User: The target is an archaeal Lrp/AsnC family transcriptional regulator: MVDKKSAEIDRSDIEEAMKSYYQDEPVKALIGLKVDTKYTDEIAKAVSLYENIVDVYLVTGDMDLLLKGYFENFKVLKDFLVKEVPKITGVKETKTMQVVTTFKEDGKVIDI

The starting binder is a nanobody: EVQLVESGGGLVQAGGSLRLSCVASGIDIEDLPMAWYRQPPGNERDWVATIHKTRALYADSVKGRFTVSRDNAKNTLYLQMNSLEPEDTATYYCWDYPTGIWGQGTLVTVSS

Computed backbone of the complex, before any changes:
């Protein structure tokens, strides 16, 4: 006989934990931009003016530019994507990957 | 309709200075990324400078000699050009990142 009470997970407890973890914590993110190739250099120059953006790369694959950024919290990251990026003509698509764990960076092993 | 009108070009001797203006209409340039480009005679347009908020980025060839700024009350972008060289001879254009609009240009001629 399976006790359904003991197997239940309170959704509000999970939501509360995720909210606390993400909304108030600093965010490190990798942001892929798909761009109109007519504007690649212009976009790279514009995004390089943001203090939150520490690296900007032209890459191969599905995305054209890859940005690495540090944001005070998730709201600041969201404002960058929703308010600032639209000021730059030629950005077609963004894909954002929040960094959960950094194992090695700049040739330095950090977390194993 | 968005329009950008450059002015302040002219003939100047090497070592001299000029200030270019770009008056915008149909758009408020406050808190928007903007740029200066130049096209030397018989050549393609080259990037000169980009400004957004309080930060600016310059081409290596003009760094330390040119300064981009704006006056929000006049909706005007400026390019202060000091220590001018004959290689700075070009038609100078301002460019609006949000719309991708070019101005008509202003000619700068630097004599030896």
């Amino acid at each position: 006989m399976v006790d359904k009470k003991s197997a239940e997970i309170d959704r509000s407890d999970i939501e509360e934990a995720m909210k606390s973890y993400y909304q108030d914590e600093p965010v490190k993110a990798l942001i892929g931009l798909k761009v109109d190739t007519k504007y690649t250099d212009e976009i790279a120059k514009a995004v390089s003016l943001y203090e939150n953006i520490v690296d900007v790369y032209l890459v191969t694959g599905d995305m054209d530019l890859l940005l690495k950024g540090y944001f005070e919290n998730f709201k600041v990251l969201k404002d960058f994507l929703v308010k600032e990026v639209p000021k730059i003509t030629g950005v077609k698509e963004t894909k954002t990957m929040q960094v959960v764990t950094t194992f090695k960076e700049d040739g330095k092993v950090i977390d194993i | 309709e968005v329009q950008l009108v450059e002015s302040g070009g002219g003939l100047v001797q090497a070592g001299g200075s000029l200030r270019l203006s770009c008056v915008a209409s149909g758009i408020d340039i406050e808190d928007l990324p903007m740029a200066w480009y130049r096209q030397p005679p018989g050549n393609e347009r080259d990037w000169v400078a980009t400004i957004h908020k309080t930060r600016a980025l310059y081409a290596d060839s003009v760094k330390g000699r040119f300064t981009v700024s704006r006056d929000n009350a006049k909706n005007t972008l400026y390019l202060q050009m000091n220590s001018l060289e004959p290689e700075d001879t070009a038609t100078y254009y301002c460019w609006d990142y949000p719309t991708g609009i070019w101005g008509q240009g202003t000619l700068v001629t630097v004599s030896s």

How does it sit?

Reply: Numbering each chain sequentially, the binder covers a target helix bearing Glu42, Lys45, Ala46 and Leu49. CDR2 gathers around target Leu49, CDR1 meets target Lys87, and CDR3 lies against target Glu42 and Thr89. Framework Tyr37 hydrogen-bonds to target Glu42, and Trp47 rests on target Lys45. All structures and effects here are computed, with nothing measured. The starting design is our first reference.

User: Binder Arg55 in CDR2 lies against target Leu49 and Glu51 and hydrogen-bonds to the Leu49 backbone. What does p.Arg55Val do?

Reply: Predicted binding is much weaker, and no reliable pose emerges. Valine probably lacks the reach and positive charge that suit a place beside target Glu51.

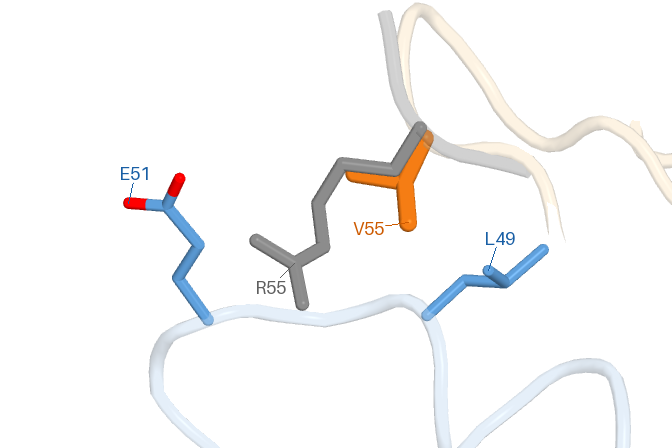
The p.Arg55Val substitution overlaid near target Leu49 and Glu51, with the old side chain gray, the new one orange and target residues blue. Dashes in these pictures mark polar contacts in a single prediction; the text goes by what most predictions agree on, which may be fewer bonds.

User: What about p.Arg55Lys/p.Leu57Tyr/p.Pro98Asp? Besides Arg55, this replaces Leu57, which touches target Lys45 and Leu49, and CDR3 Pro98, which touches target Lys87.

Reply: This is a large predicted loss. The binder cannot be placed with confidence, and the three effects cannot be separated.

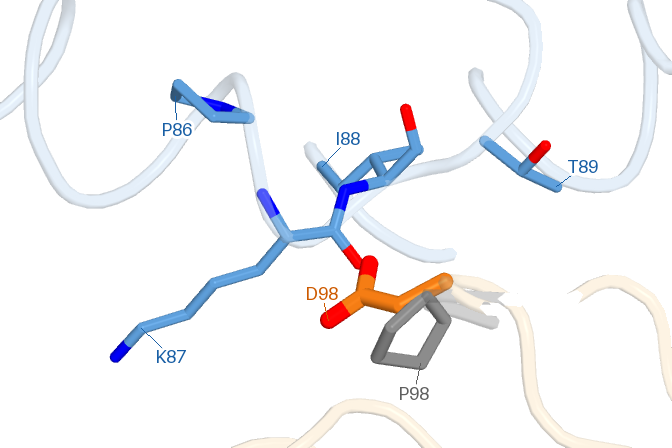
An overlay of p.Pro98Asp beside target Pro86, Lys87, Ile88 and Thr89.

User: And p.Leu57Pro/p.Pro98Phe, at those same contacts with target Lys45, Leu49 and Lys87?

Reply: Computed binding goes down sharply, leaving the pose uncertain. Proline may distort the binder's strand at 57, though the phenylalanine could also be responsible.

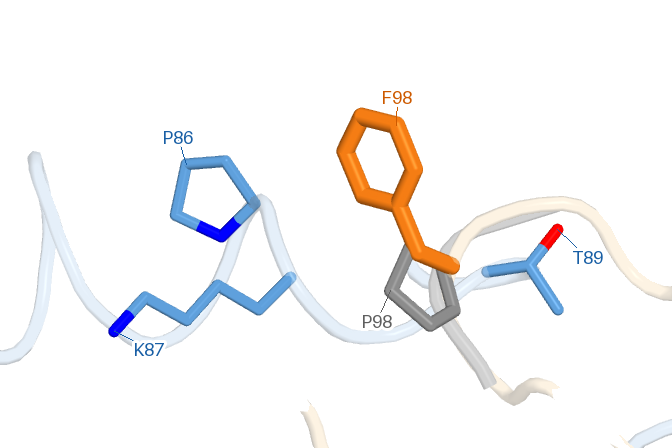
An overlay of p.Pro98Phe beside target Pro86, Lys87 and Thr89.

User: CDR2 His52 touches target Leu49 and Tyr50 and hydrogen-bonds to Tyr50 and Glu84, while Pro98 meets target Lys87. How does p.His52Arg/p.Pro98Lys fare?

Reply: It is predicted to bind more tightly and becomes the reference. Arg52 keeps the target Leu49 and Tyr50 contacts and forms a salt bridge with Glu84, as binder Lys53 loses its own. Lys98 still touches target Lys87 and adds a backbone-to-backbone hydrogen bond, plausibly using the amide hydrogen that proline lacks. Binder Pro33 trades target Lys87 for Ala46, and Asp31 loses its backbone bond to Lys87. Either substitution could account for the gain.

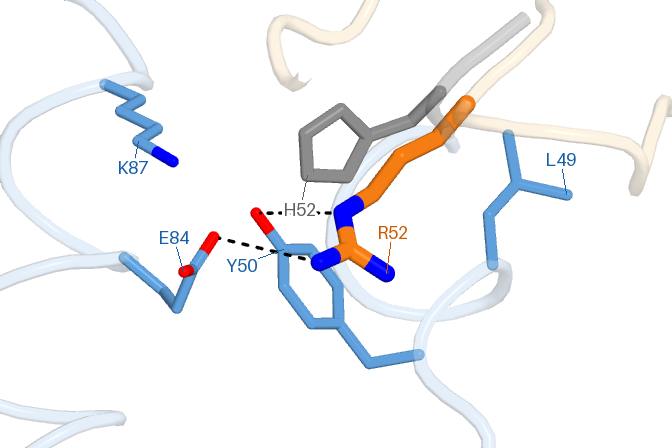
The p.His52Arg substitution among target Leu49, Tyr50, Glu84 and Lys87.

User: Ala56 in CDR2 only grazes target Leu49. Does p.Ala56Ser matter?

Reply: It is expected to reduce affinity greatly. Serine grazes the same residue, so the contacts offer no explanation.

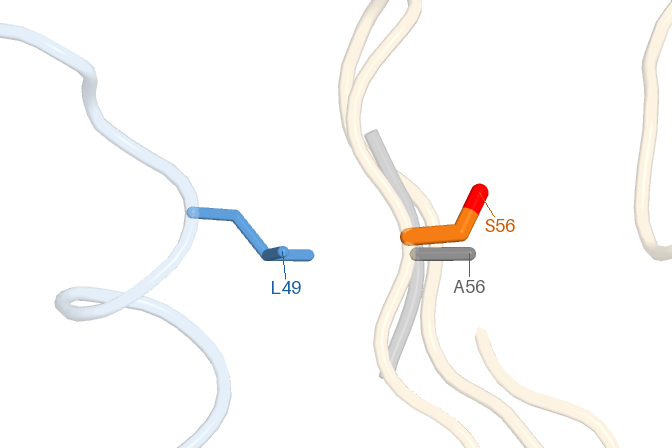
The p.Ala56Ser substitution near target Leu49.

User: Consider p.Ile51Asp/p.Arg55Lys/p.Lys98Asn. Ile51 brushes target Leu49, Arg55 lies on target Leu49 and Glu51, and Lys98 bonds to the target Lys87 backbone.

Reply: Predicted binding is far weaker, with no dependable pose. Aspartate at the normally inward-facing position 51 might unsettle the binder's fold, but the cause is unresolved.

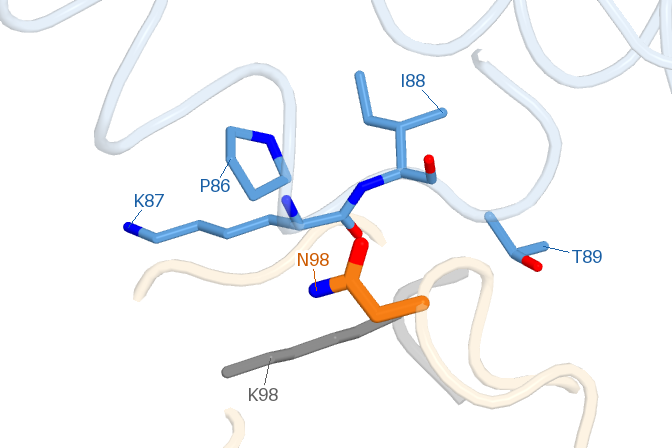
An overlay of p.Lys98Asn near target Pro86, Lys87, Ile88 and Thr89.

User: Pro33 in CDR1 now rests on target Ala46. What happens with p.Pro33Ile?

Reply: Computed binding goes up, and this variant is the new reference. Ile33 reaches target Tyr50 and Ile88 as well as Ala46, so its branched side chain probably fills a hydrophobic patch more completely. Binder Asp31 regains its backbone bond to target Lys87 and Tyr97 bonds to the target Glu42 backbone, while Leu32 leaves Lys87.

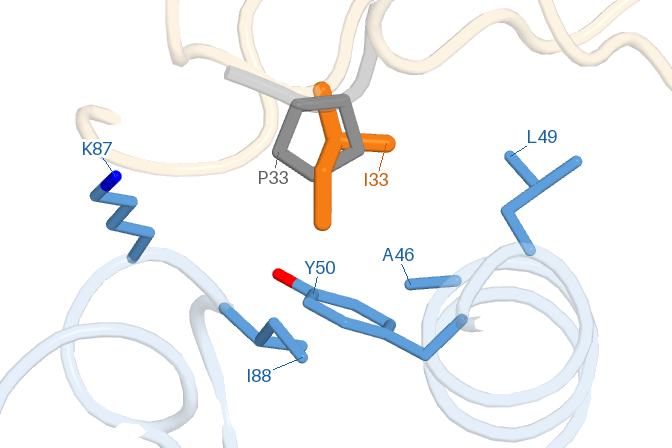
The p.Pro33Ile substitution among target Ala46, Leu49, Tyr50, Lys87 and Ile88.

User: How about p.Ile51Val/p.Lys53Leu/p.Gly100Ala? Ile51 skims target Leu49, Lys53 has no stable partner, and CDR3 Gly100 skims target Thr89.

Reply: The combination is expected to enhance affinity, and all three substitutions enter the reference. Ala100 now sits against target Thr89, while Val51 and Leu53 remain peripheral. The added methyl at 100 is a plausible contributor, although it is never tested alone.

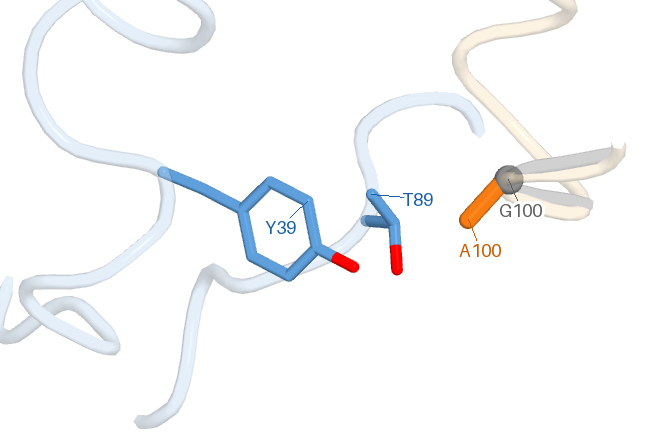
The p.Gly100Ala substitution beside target Tyr39 and Thr89.

User: Take p.Ile33Leu/p.Val51Ile/p.Tyr97Trp. Ile33 covers target Ala46, Tyr50 and Ile88, and Val51 grazes target Leu49. Tyr97 lies on target Glu42 and Ala46 and bonds to the Glu42 and Thr89 backbones.

Reply: A large predicted loss follows, without a trustworthy pose. An earlier reference accommodates Ile51, so altered shape at 33 or extra bulk at 97 seems likelier to be the cause.

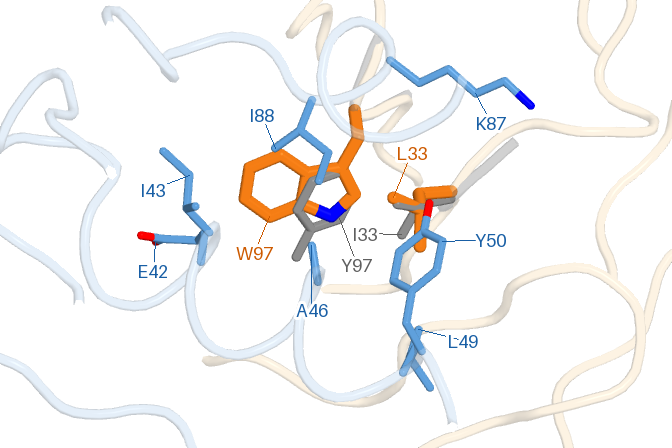
The p.Tyr97Trp and p.Ile33Leu substitutions near target Glu42, Ala46, Tyr50 and Ile88.

User: Leu32 has no lasting target contact, while Arg52 engages target Leu49, Tyr50 and Glu84. What does p.Leu32Ile/p.Arg52His give?

Reply: It is predicted to bind more weakly. Ile32 stays out of contact, and His52 only brushes those partners and target Lys87. Losing arginine's salt bridge and hydrogen bond probably outweighs new contacts elsewhere, including a salt bridge from binder Asp31 to target Lys87.

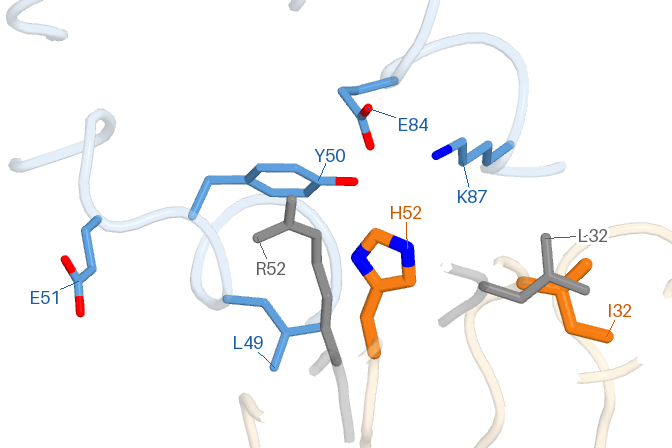
The p.Arg52His and p.Leu32Ile substitutions, with target Leu49, Tyr50, Glu84 and Lys87.

User: And p.Val51Ile/p.Leu57Trp? Val51 skims target Leu49, and Leu57 spans target Lys45 and Leu49.

Reply: Computed binding goes down steeply. Ile51 still skims target Leu49, but Trp57 exchanges Leu49 for Ser48, and binder Tyr97 loses its bond to target Glu42. The large ring may fit poorly against this helix.

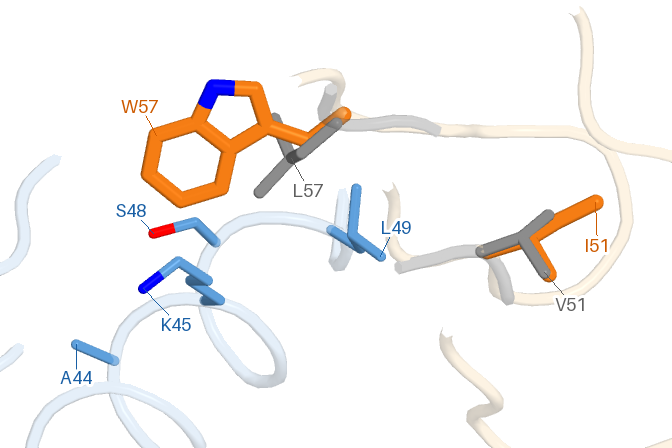
The p.Leu57Trp and p.Val51Ile substitutions near target Lys45, Ser48 and Leu49.

User: Asp31 makes a backbone hydrogen bond with target Lys87, and Tyr97 links target Glu42, Ala46 and Thr89. What of p.Asp31Ile/p.Tyr97Leu?

Reply: Predicted binding is much weaker. Ile31 hardly reaches target Lys87. Leu97 keeps backbone bonding to target Thr89 and touches Ile88, but gives up Glu42 and Ala46, presumably for want of tyrosine's length and hydroxyl. Both losses may count.

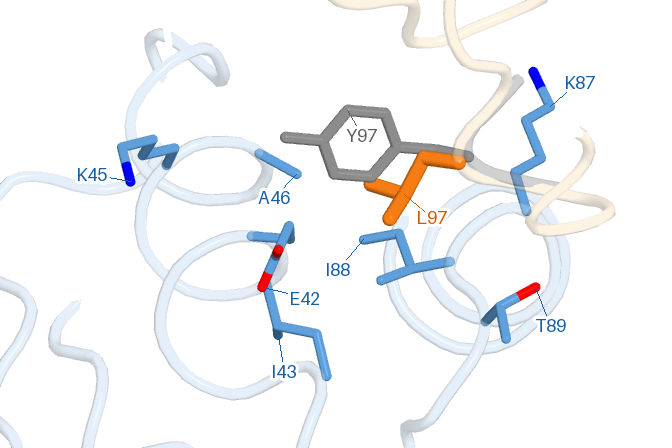
The p.Tyr97Leu substitution near target Glu42, Ala46, Ile88 and Thr89.

User: What if it is p.Leu32Glu/p.Thr50Ile/p.Tyr97Leu? Leu32 has no regular partner, Thr50 touches target Leu49, and Tyr97 meets target Glu42, Ala46 and Thr89.

Reply: This is expected to reduce affinity substantially. Glu32 finds no partner, and Ile50 adds target Lys45 and Ala46, but Leu97 again lets go of Glu42 and Ala46. Binder Lys98 loses its backbone bond to target Lys87, and Ala100 leaves target Thr89. Extra contact at 50 apparently cannot offset a loosened CDR3.

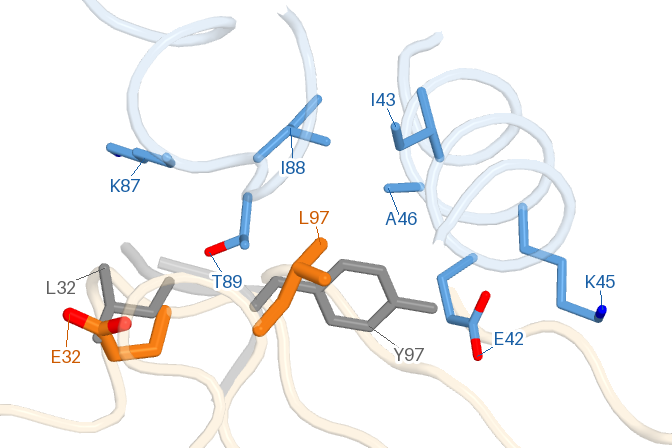
The p.Tyr97Leu and p.Leu32Glu substitutions, with target Glu42, Ala46, Lys87 and Thr89.

User: How does p.Ile33Pro/p.Arg52Phe compare? Ile33 touches target Ala46, Tyr50 and Ile88, and Arg52 bonds to target Tyr50 and Glu84.

Reply: It is predicted to bind far more weakly. Pro33 retains only target Ala46. Phe52 lies on target Leu49 and Tyr50 but can make neither polar bond, so both positions probably contribute.

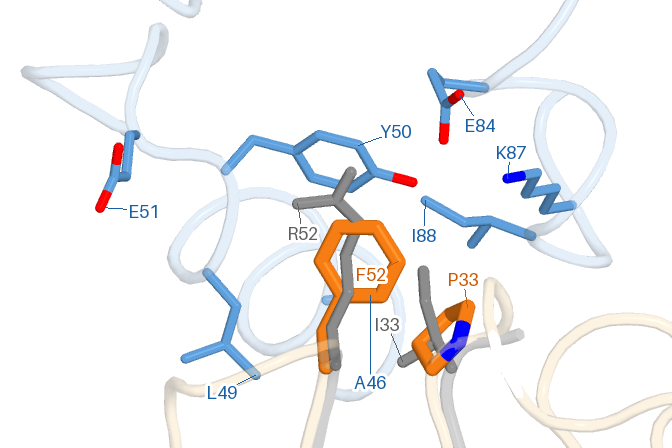
The p.Arg52Phe and p.Ile33Pro substitutions among target Ala46, Leu49, Tyr50, Glu84 and Ile88.

User: And p.Arg52Tyr alone, replacing the residue that touches target Leu49 and Tyr50 and pairs with Glu84?

Reply: That is a predicted loss. Tyr52 keeps the packing and hydrogen-bonds to target Glu84 and Lys87, but the salt bridge and the Tyr50 hydrogen bond disappear, as does binder Asp31's bond to Lys87. A neutral hydroxyl seems an incomplete substitute for a positive charge here.

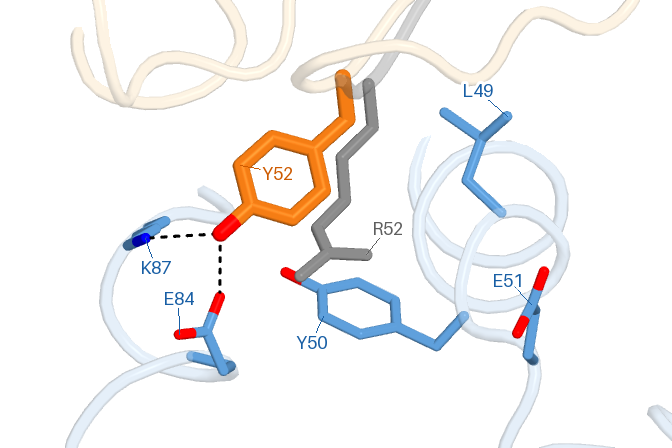
The p.Arg52Tyr substitution among target Leu49, Tyr50, Glu84 and Lys87.

User: Consider p.Leu57Gln/p.Tyr97Gly/p.Lys98Gly. Leu57 contacts target Lys45 and Leu49, Tyr97 target Glu42, Ala46 and Thr89, and Lys98 target Lys87.

Reply: Computed binding goes down markedly, and the placement is unreliable. Adjacent glycines remove packing surface and may make CDR3 too flexible, while glutamine makes position 57 polar.

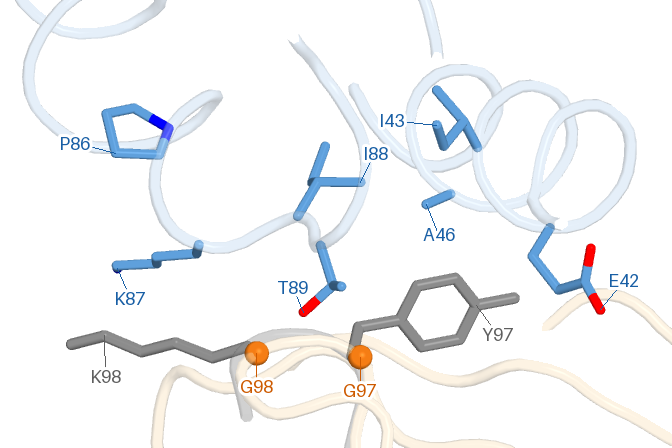
The p.Tyr97Gly and p.Lys98Gly substitutions near target Glu42, Ala46, Lys87 and Thr89.

User: What about p.Arg52Phe/p.Lys98Ala, where Arg52 holds target Leu49, Tyr50 and Glu84, and Lys98 holds target Lys87?

Reply: Predicted binding is far weaker. The binder shifts position, and neither new residue keeps a consistent target contact. Changing both anchors together may leave too little to hold the original pose.

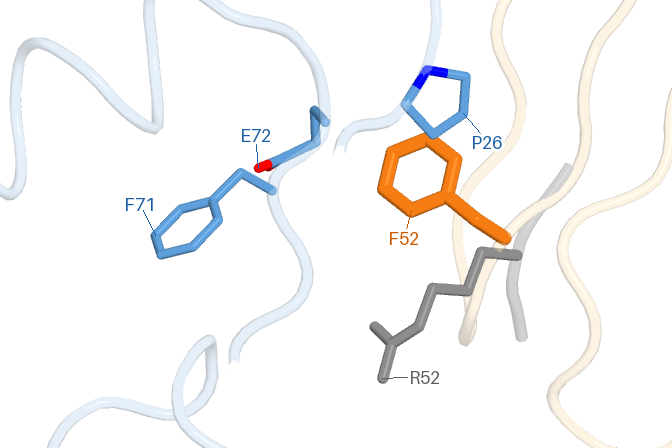
An overlay of p.Arg52Phe, with target Pro26, Phe71 and Glu72.

User: Which design is best overall?

Reply: The one carrying p.Pro33Ile/p.Ile51Val/p.His52Arg/p.Lys53Leu/p.Pro98Lys/p.Gly100Ala. It is predicted to bind much more tightly than the starting design, with a confidently modelled interface.

Its sequence is: EVQLVESGGGLVQAGGSLRLSCVASGIDIEDLIMAWYRQPPGNERDWVATVRLTRALYADSVKGRFTVSRDNAKNTLYLQMNSLEPEDTATYYCWDYKTAIWGQGTLVTVSS

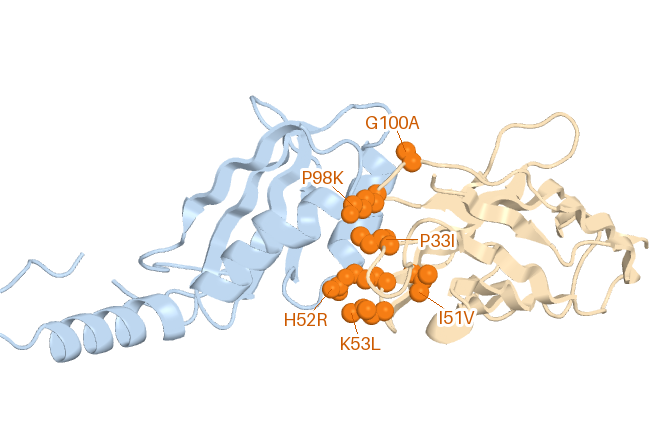
The final complex, with the target pale blue, the binder pale orange and side chains that differ from the start as orange spheres.

User: So what does this target want from a binder?

Reply: The predictions favor hydrophobic coverage edged by polar bonds. Binder Ile33 covers target Ala46, Tyr50 and Ile88, and Arg52 supplies a long, positive side chain for target Glu84. Single substitutions support both choices. Around target Leu49, the favored set is binder Thr50, Arg55 and Leu57, with Tyr37, Trp47 and Trp95 lining the Glu42 and Lys45 end of the target helix.

In CDR3, the predictions favor Tyr97 reaching target Glu42, a backbone at 98 able to hydrogen-bond with target Lys87, and a small alanine at 100 against target Thr89. These positions change only alongside others, so their individual roles are less certain.

The predictions argue against valine at 55, serine at 56 and neutral rings at 52. Every variant replacing Leu57 or Tyr97 also shows a large predicted loss, though always in combination with other substitutions.